How do you grip a protein surface where oily side chains sit right beside polar ones? Our target, a tetratricopeptide (TPR) repeat protein from Nocardiopsis algeriensis, possibly one domain of it, presents a helical patch of leucines and methionine bordered by glutamines and charged residues. Burying the oily groups is generally favorable, while burying the polar ones costs hydrogen bonds to water.

Target sequence: MAWTNLGTALQQLRRFDEAIDAHTRAQQTFHQVGDAHREAMAWLGLGLDHANAGAREEAVKALSQAVPLFEVSGDDHTAAAVRDLIAQIQGNPD

Starting binder, a 124-residue nanobody: QVQLVESGGGLVQAGDSLTLSCAASGRTSSLRSMGWFRQHPGKEREFVASILLILGMTYYADSVKGRFTISRDDVKNMVYLQMNSLKPEDTAVYYCAASKLFSFEIDEDSVDYWGQGTQVTVSS

This is the structural model for those sequences.
């Protein structure tokens, strides 16, 4: 029972590492081609992956990169929602 | 613990619309994503739609895109599935699902809580 729970957690962590790698490559590609909204989505994906893995500081750093890219691409609604998520992760949801 | 209770299922004609509701109760502050899966007779459960709760971002299976809409009411802890232009192939048991993980699409293996399911039957 405990070994099965450990295996499940390690499997989830392994999946997060794969997601982080994929979003990192996407972020770099969209940065190079100048697609601000798709780059913002890749930073968001990275932030969510780190948050799921319990890496709060890394999550906040990645999410903070997404916010100005959503703004410059005209997606202010998503930018505001990402700011709320950052506040929630930091334990200060004001 | 979180409990999920679906409602709104039933028998309808092809072309009709139907709204499913999912009420979440208990320790709902731990939830990050909610969505709907469905199970056709004799088949494995398949993803239908999800919503990333704090961001409000929605995701759909290709087979329902443009016909189904997922939405939420944060005050009531409710998630809805508006199903338009229903087809006989939409006949299934529909399950509400919730996850503690932030995800763009809910992976079935990451679902932490399931509802009991509600039957939707679409006759031709």
């Amino acid at each position: 029972m405990a070994w099965t729970n450990l295996g499940t957690a390690l499997q989830q962590l392994r999946r997060f590492d794969e997601a982080i790698d994929a979003h990192t490559r996407a972020q770099q590609t969209f940065h190079q081609v100048g697609d601000a909204h798709r780059e913002a989505m890749a930073w968001l994906g990275l932030g969510l992956d780190h948050a799921n893995a319990g890496a709060r500081e890394e999550a906040v750093k990645a999410l903070s990169q997404a916010v100005p890219l959503f703004e410059v691409s005209g997606d202010d609604h998503t930018a505001a929602a990402v700011r709320d998520l950052i506040a929630q992760i930091q334990g200060n949801p004001d | 613990q979180v409990q999920l209770v679906e409602s709104g299922g039933g028998l309808v004609q092809a072309g009709d619309s139907l709204t499913l509701s999912c009420a979440a109760s208990g320790r709902t502050s731990s939830l990050r994503s909610m969505g709907w899966f469905r199970q056709h007779p004799g088949k494995e459960r398949e993803f239908v739609a999800s919503i990333l709760l704090i961001l409000g971002m929605t995701y759909y299976a290709d087979s329902v895109k443009g016909r189904f809409t997922i939405s939420r009411d944060d005050v009531k802890n409710m998630v809805y599935l508006q199903m338009n232009s229903l087809k006989p192939e939409d006949t299934a048991v529909y399950y509400c699902a919730a996850s503690k993980l932030f995800s763009f699409e809910i992976d079935e293996d990451s679902v932490d809580y399931w509802g009991q399911g509600t039957q939707v039957t679409v006759s031709s």

Every structure and outcome here is computed, and none is measured. Numbering runs sequentially along each chain, without an antibody scheme.

The nanobody starts with two loops on the target. In CDR2, Ile54, Leu55 and Met57 cover a surface that includes target Met41, Leu44, Val82 and Leu85. In CDR3, Leu101, Phe102 and Phe104 settle around target Phe16, Leu48 and Asn52. All substitutions are in the binder, and each variant is built from and compared with the incumbent, the best design so far.

## Variant 1: Arginine in CDR2

Problem: Does Leu55Arg/Tyr59Phe/Leu101Tyr make this binder stickier to the target?

Solution: No, it is predicted to be far less sticky. Binder Leu55 normally rests against target Leu44, Ala81 and Val82, an awkward place to bury a charge. Arginine is a plausible culprit, but the variant yields no reliable structure and the substitutions cannot be separated.

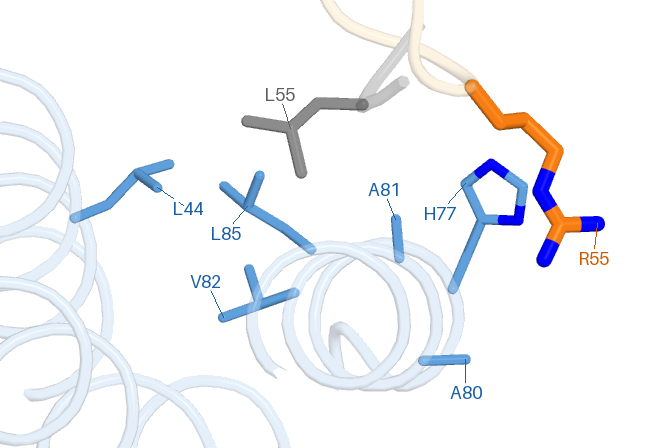
Leu55Arg laid onto the incumbent's pose near target Leu44, Ala81 and Val82, with the old side chain gray, the new one orange and target residues blue. Here and below, any dashes link polar atoms that lie close in one sampled model; the discussion ignores those that don't recur across predictions.

## Variant 2: Positions 52 and 59

Problem: Would Leu52Lys/Tyr59His help or hurt the interaction?

Solution: Hurt, according to the prediction. Binder Leu52 only grazes target Leu48, and neither new residue makes a lasting contact. CDR3 gains some contacts, but binder Leu55 and Met57 both leave target Leu44, and Met57 also leaves target Met41, suggesting a disturbed hydrophobic grip.

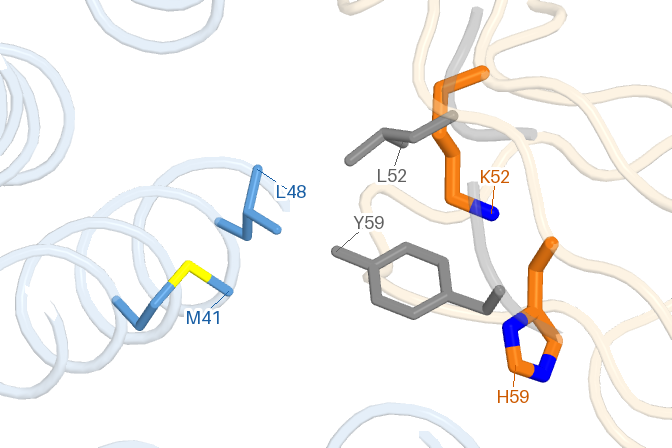
Leu52Lys/Tyr59His with target Met41 and Leu48.

## Variant 3: Methionine and tyrosine in CDR3

Problem: Is binding enhanced by Phe102Met/Asp109Tyr?

Solution: No, predicted binding is diminished. Methionine keeps the backbone hydrogen bond to target Asn52 and still touches target Leu48 and Leu85, but loses the ring's packing against Ala51 and Asn52. Binder position 109 stays unengaged, so the missing ring is the likelier cause.

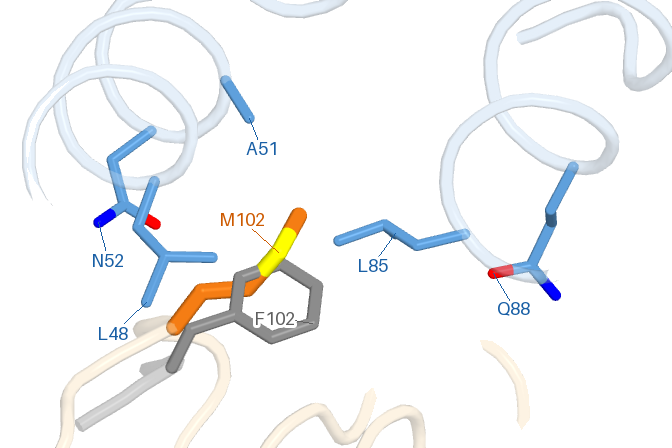
Phe102Met among target Leu48, Ala51, Asn52 and Leu85.

## Variant 4: Two CDR3 neighbors

Problem: Compared with the incumbent, does Leu101Gln/Phe102Ile improve binding?

Solution: No, modelled binding declines sharply, and the nanobody docks differently. Binder residue 101 leaves target Phe16 and Asn52 to brush Asp84, while residue 102 lies on target Ala81 and Leu85 without its hydrogen bond. The original pair may hold the loop in register.

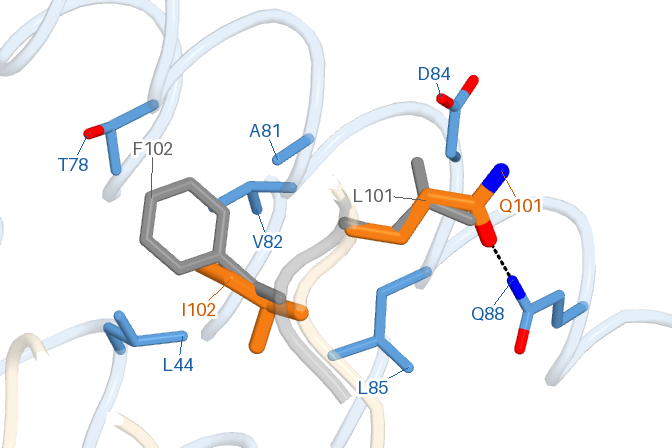
Leu101Gln/Phe102Ile near target Ala81, Asp84 and Leu85, with the incumbent laid onto the variant's pose.

## Variant 5: Three smaller side chains

Problem: Any binding benefit from Ile54Ser/Leu101Thr/Phe102Ala?

Solution: None, it is a large predicted liability. Binder Ser54 hardly reaches target Leu85 and Gln88, and binder Ala102 retains only the backbone bond to target Asn52. New hydrogen bonds to target Arg14 apparently cannot repay the lost packing.

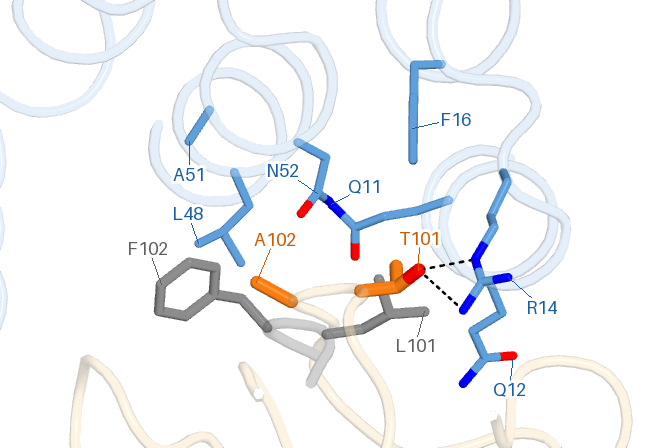
Leu101Thr/Phe102Ala with target Arg14, Phe16, Leu48 and Asn52.

## Variant 6: Positions 106 and 108

Problem: Does Ile106Leu/Glu108Ile make the binder stickier?

Solution: No, it is predicted to be about equally sticky. Neither position holds onto the target before or after, which fits the result, although contacts with target Gln12 and Arg14 appear elsewhere. The incumbent stays.

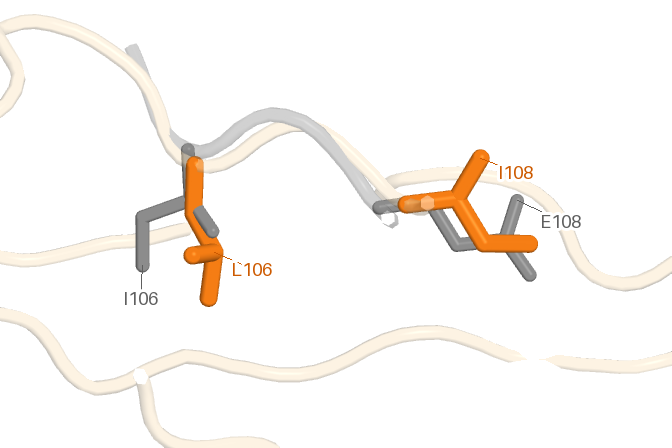
Ile106Leu/Glu108Ile, with no target residue near enough to draw.

## Variant 7: Replacing two leucines

Problem: Would Leu55Phe/Leu101Arg help or hurt?

Solution: Neither, really, in the prediction. Binder Phe55 adds target Leu48 and Leu85 to leucine's contacts. Binder Arg101 keeps target Phe16, loses Asn52 and hydrogen-bonds to Gln12. Both substitutions may be tolerated, or their effects may cancel; neither is kept.

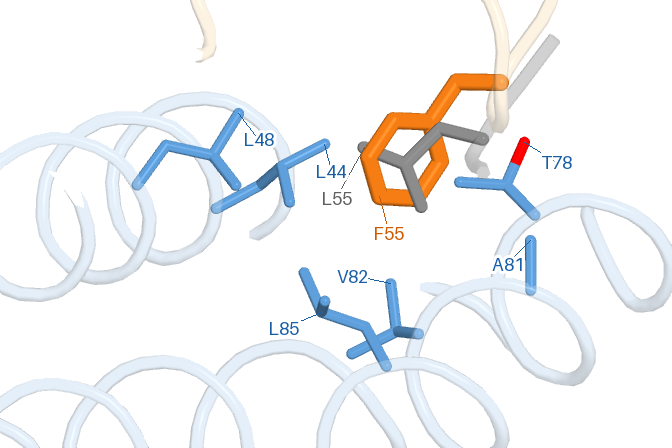
Leu55Phe among target Leu44, Leu48, Ala81, Val82 and Leu85.

## Variant 8: Positions 52, 101 and 107

Problem: Is binding enhanced by Leu52Phe/Leu101Gln/Asp107Thr?

Solution: No, computed binding is diminished. The new phenylalanine meets target Leu48 and the threonine meets target Gln12. Binder Gln101, however, trades packing against target Phe16 and Asn52 for a hydrogen bond to Arg14, possibly a poor exchange where water competes.

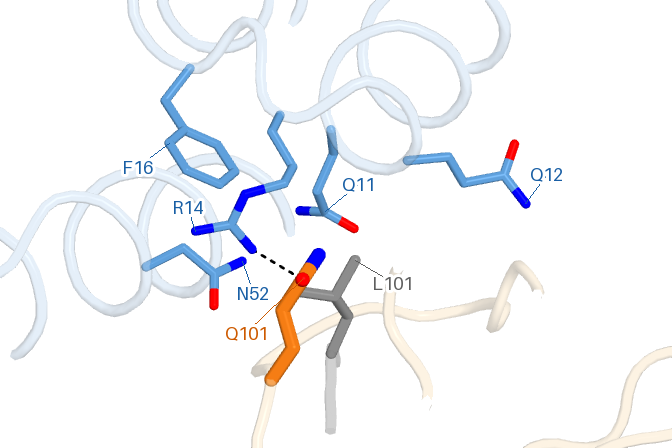
Leu101Gln near target Arg14, Phe16 and Asn52.

## Variant 9: Two branched side chains

Problem: Does Met57Leu/Phe102Ile bind better than the incumbent?

Solution: No, predicted binding declines steeply, with no dependable docking. In the incumbent, Met57 covers target Met41 and Leu44, while Phe102 spans target Leu48, Ala51, Asn52 and Leu85. Both replacements are hydrophobic too, so shape probably matters.

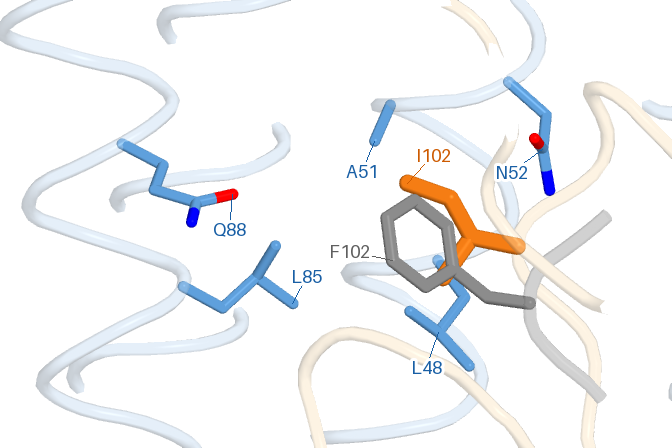
Phe102Ile with target Leu48, Ala51, Asn52 and Leu85.

## Variant 10: CDR1 and CDR2

Problem: Any binding benefit from Arg32Asn/Leu55Trp?

Solution: None, it is a severe predicted liability, and no convincing complex emerges. Binder Arg32 has no stable target contact to lose. Tryptophan may be too bulky for the spot beside target Leu44, Ala81 and Val82, though an indirect CDR1 effect remains possible.

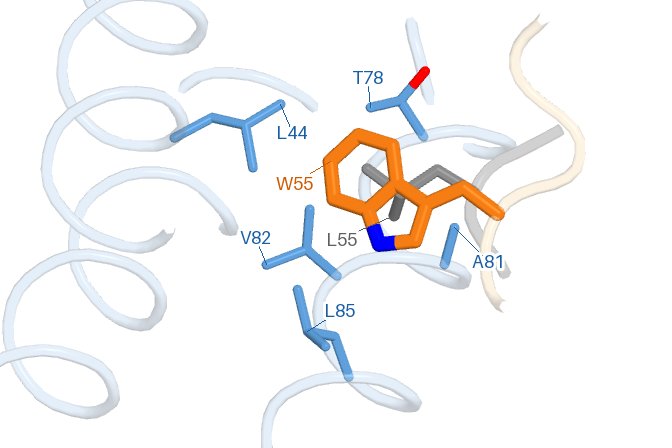
Leu55Trp beside target Leu44, Ala81 and Val82.

## Variant 11: Positions 54, 102 and 104

Problem: Does Ile54Asn/Phe102Ala/Phe104Asn make the binder stickier?

Solution: No, it is expected to be much less sticky, and it cannot be placed reliably. The original side chains together cover target Met41, Leu44, Leu48 and Leu85. Small or polar replacements presumably remove too much of that cover.

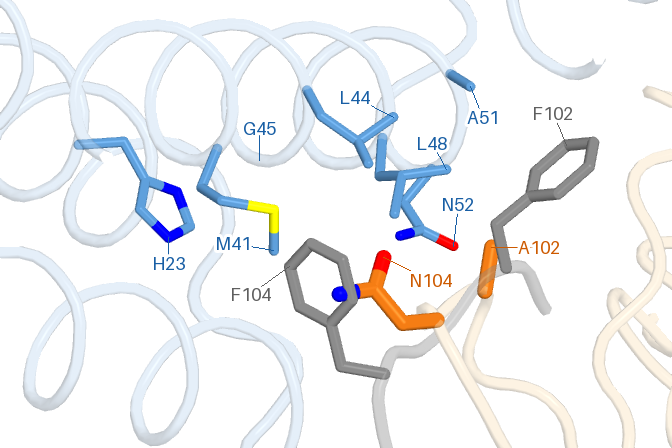
Phe102Ala/Phe104Asn with target Met41, Leu44, Leu48 and Asn52.

## Variant 12: Lysine and valine in CDR3

Problem: Would Glu105Lys/Ser110Val help or hurt?

Solution: Help, the prediction says. Neither original residue has a lasting target contact; afterward, binder Lys105 still has none and Val110 merely brushes target Gln12. The contacts do not explain the gain. Both substitutions enter the new incumbent.

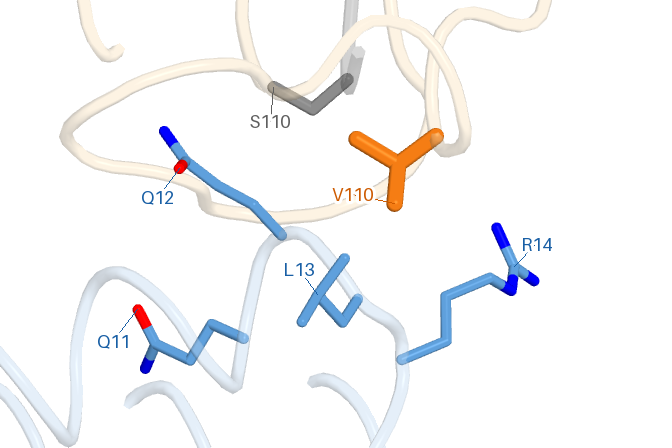
Ser110Val near target Gln12, Leu13 and Arg14.

## Variant 13: Positions 55, 101 and 104

Problem: Is binding enhanced by Leu55Ser/Leu101Ser/Phe104Asn?

Solution: No, predicted binding is greatly diminished, leaving no trustworthy pose. The replaced residues lie against target Phe16, Met41, Leu44 and Leu48, among others. Short polar groups are probably poor partners for such oily surfaces.

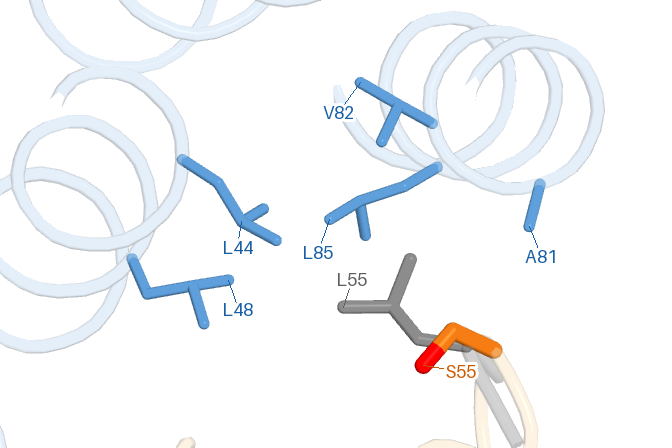
Leu55Ser laid onto the incumbent's pose near target Leu44, Leu48, Val82 and Leu85.

## Variant 14: Positions 107 and 110

Problem: Against the incumbent, does Asp107Thr/Val110Asn improve binding?

Solution: No, modelled binding declines. Binder position 107 remains unengaged, and position 110 swaps a glancing touch on target Gln12 for one on Arg15. These faint contacts offer no clear explanation.

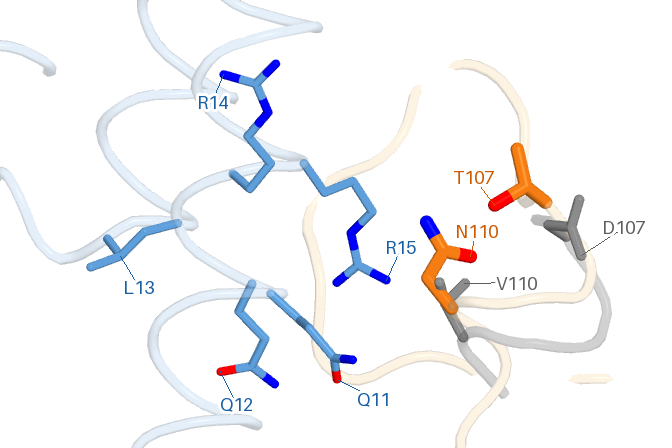
Asp107Thr/Val110Asn near target Gln12, Arg14 and Arg15.

## Variant 15: Replacing two isoleucines

Problem: Any binding benefit from Ile54Asp/Ile106Arg?

Solution: None, it is a major predicted liability. Binder Asp54 keeps target Leu85 but loses Gln88, while position 106 still has no steady partner. A carboxylate against leucine, close to the target's acidic Asp84, is the likely trouble.

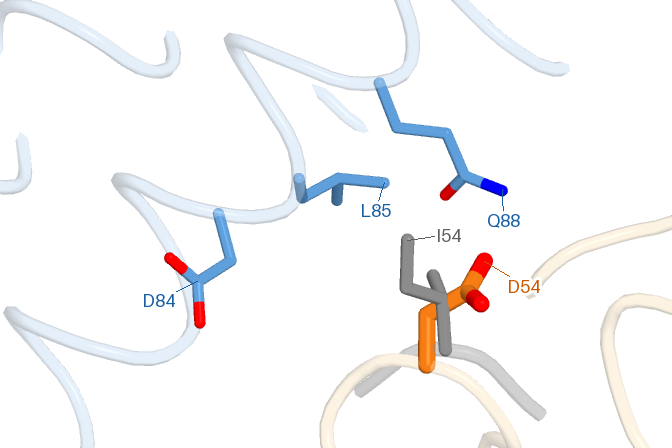
Ile54Asp beside target Asp84, Leu85 and Gln88.

## Variant 16: Positions 52 and 103

Problem: Does Leu52Ile/Ser103Val make the binder stickier?

Solution: Yes, it is predicted to be stickier. Binder Ile52 skims target Leu48 just as leucine does, while Val103 gains packing against target Gln11 that serine lacks. That contact may explain the gain, though the two substitutions are not tested separately. Both carry forward.

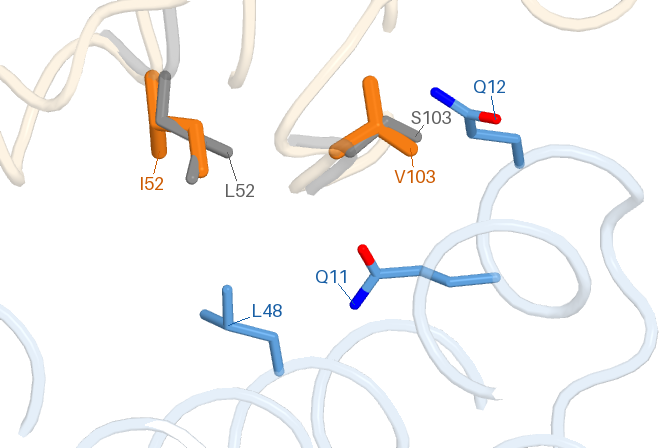
Leu52Ile/Ser103Val with target Gln11, Gln12 and Leu48.

## Variant 17: Two asparagines in CDR2

Problem: Would Ile54Asn/Met57Asn help or hurt?

Solution: Hurt, and badly, in the prediction. Binder position 54 exchanges packing against target Asp84, Leu85 and Gln88 for a hydrogen bond to Gln88. Position 57 lets go of target Met41 and Leu44. Again, a polar contact seems unable to replace buried nonpolar surface.

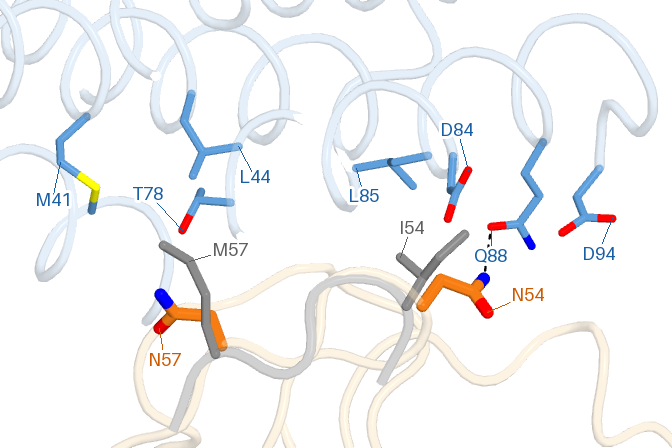
Ile54Asn/Met57Asn with target Met41, Leu44, Leu85 and Gln88.

## Variant 18: Positions 106, 107 and 109

Problem: Is binding enhanced by Ile106Leu/Asp107Ser/Asp109Lys?

Solution: Yes, predicted binding is enhanced. This stretch goes from scarcely touching the target to engaging its rim. The backbone of binder Leu106 hydrogen-bonds to target Gln12, and binder Ser107 bonds to that glutamine's backbone. Binder Lys109 leans on target Leu13 and makes a backbone hydrogen bond with Arg14. This network plausibly extends the grip, and all three substitutions are kept, with none singled out.

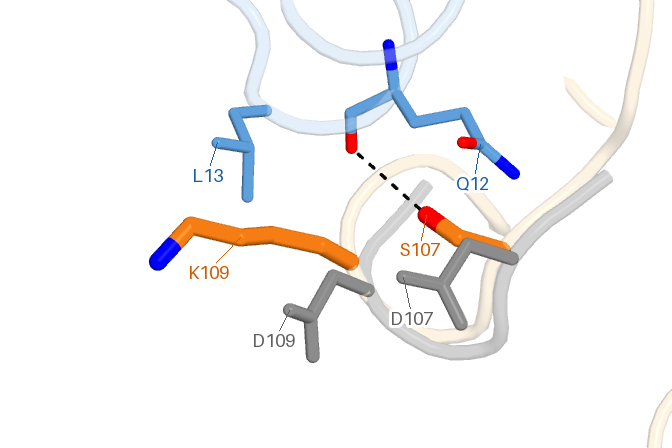
Asp107Ser/Asp109Lys beside target Gln12 and Leu13.

## What this target wants

The best design is variant 18, predicted to bind far better than the start. It carries Leu52Ile/Ser103Val/Glu105Lys/Ile106Leu/Asp107Ser/Asp109Lys/Ser110Val.

Final sequence: QVQLVESGGGLVQAGDSLTLSCAASGRTSSLRSMGWFRQHPGKEREFVASIILILGMTYYADSVKGRFTISRDDVKNMVYLQMNSLKPEDTAVYYCAASKLFVFKLSEKVVDYWGQGTQVTVSS

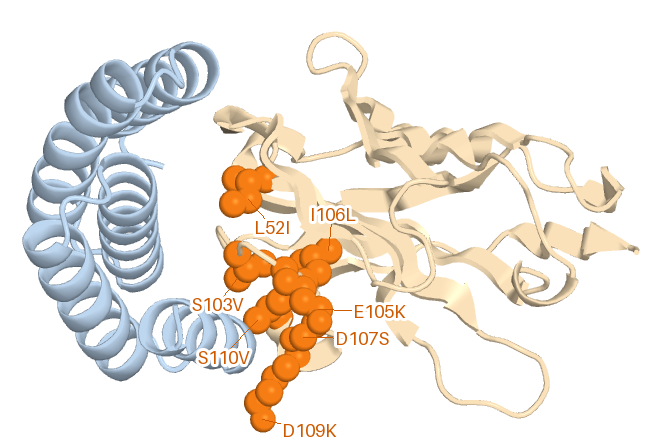
The final complex, with the target pale blue, the binder pale orange and side chains that differ from the start as orange spheres.

The predictions favor preserving a closely fitted hydrophobic center. Binder Ile54, Leu55 and Met57 supply nonpolar cover from target Leu85 across to Met41. Binder Phe102 and Phe104 lay aromatic rings around target Leu48, with the Phe102 backbone bonded to target Asn52. Binder Leu101 covers target Phe16, although arginine is tolerated there when paired with phenylalanine at 55.

They also favor extending CDR3 along the target rim from Gln11 to Arg14. In the final model, that means valines at binder positions 103 and 110, a small hydrogen-bonding serine at 107, backbone hydrogen bonds along the loop, and a salt bridge from binder Asp112 to target Arg14.

Because substitutions come in groups, rules for single positions remain inferences. Still, the predictions argue against charged or small polar residues at binder positions 54, 55, 57 and 104, tryptophan at 55, and losing the ring at 102. They favor adding contacts at the rim while the oily center stays covered.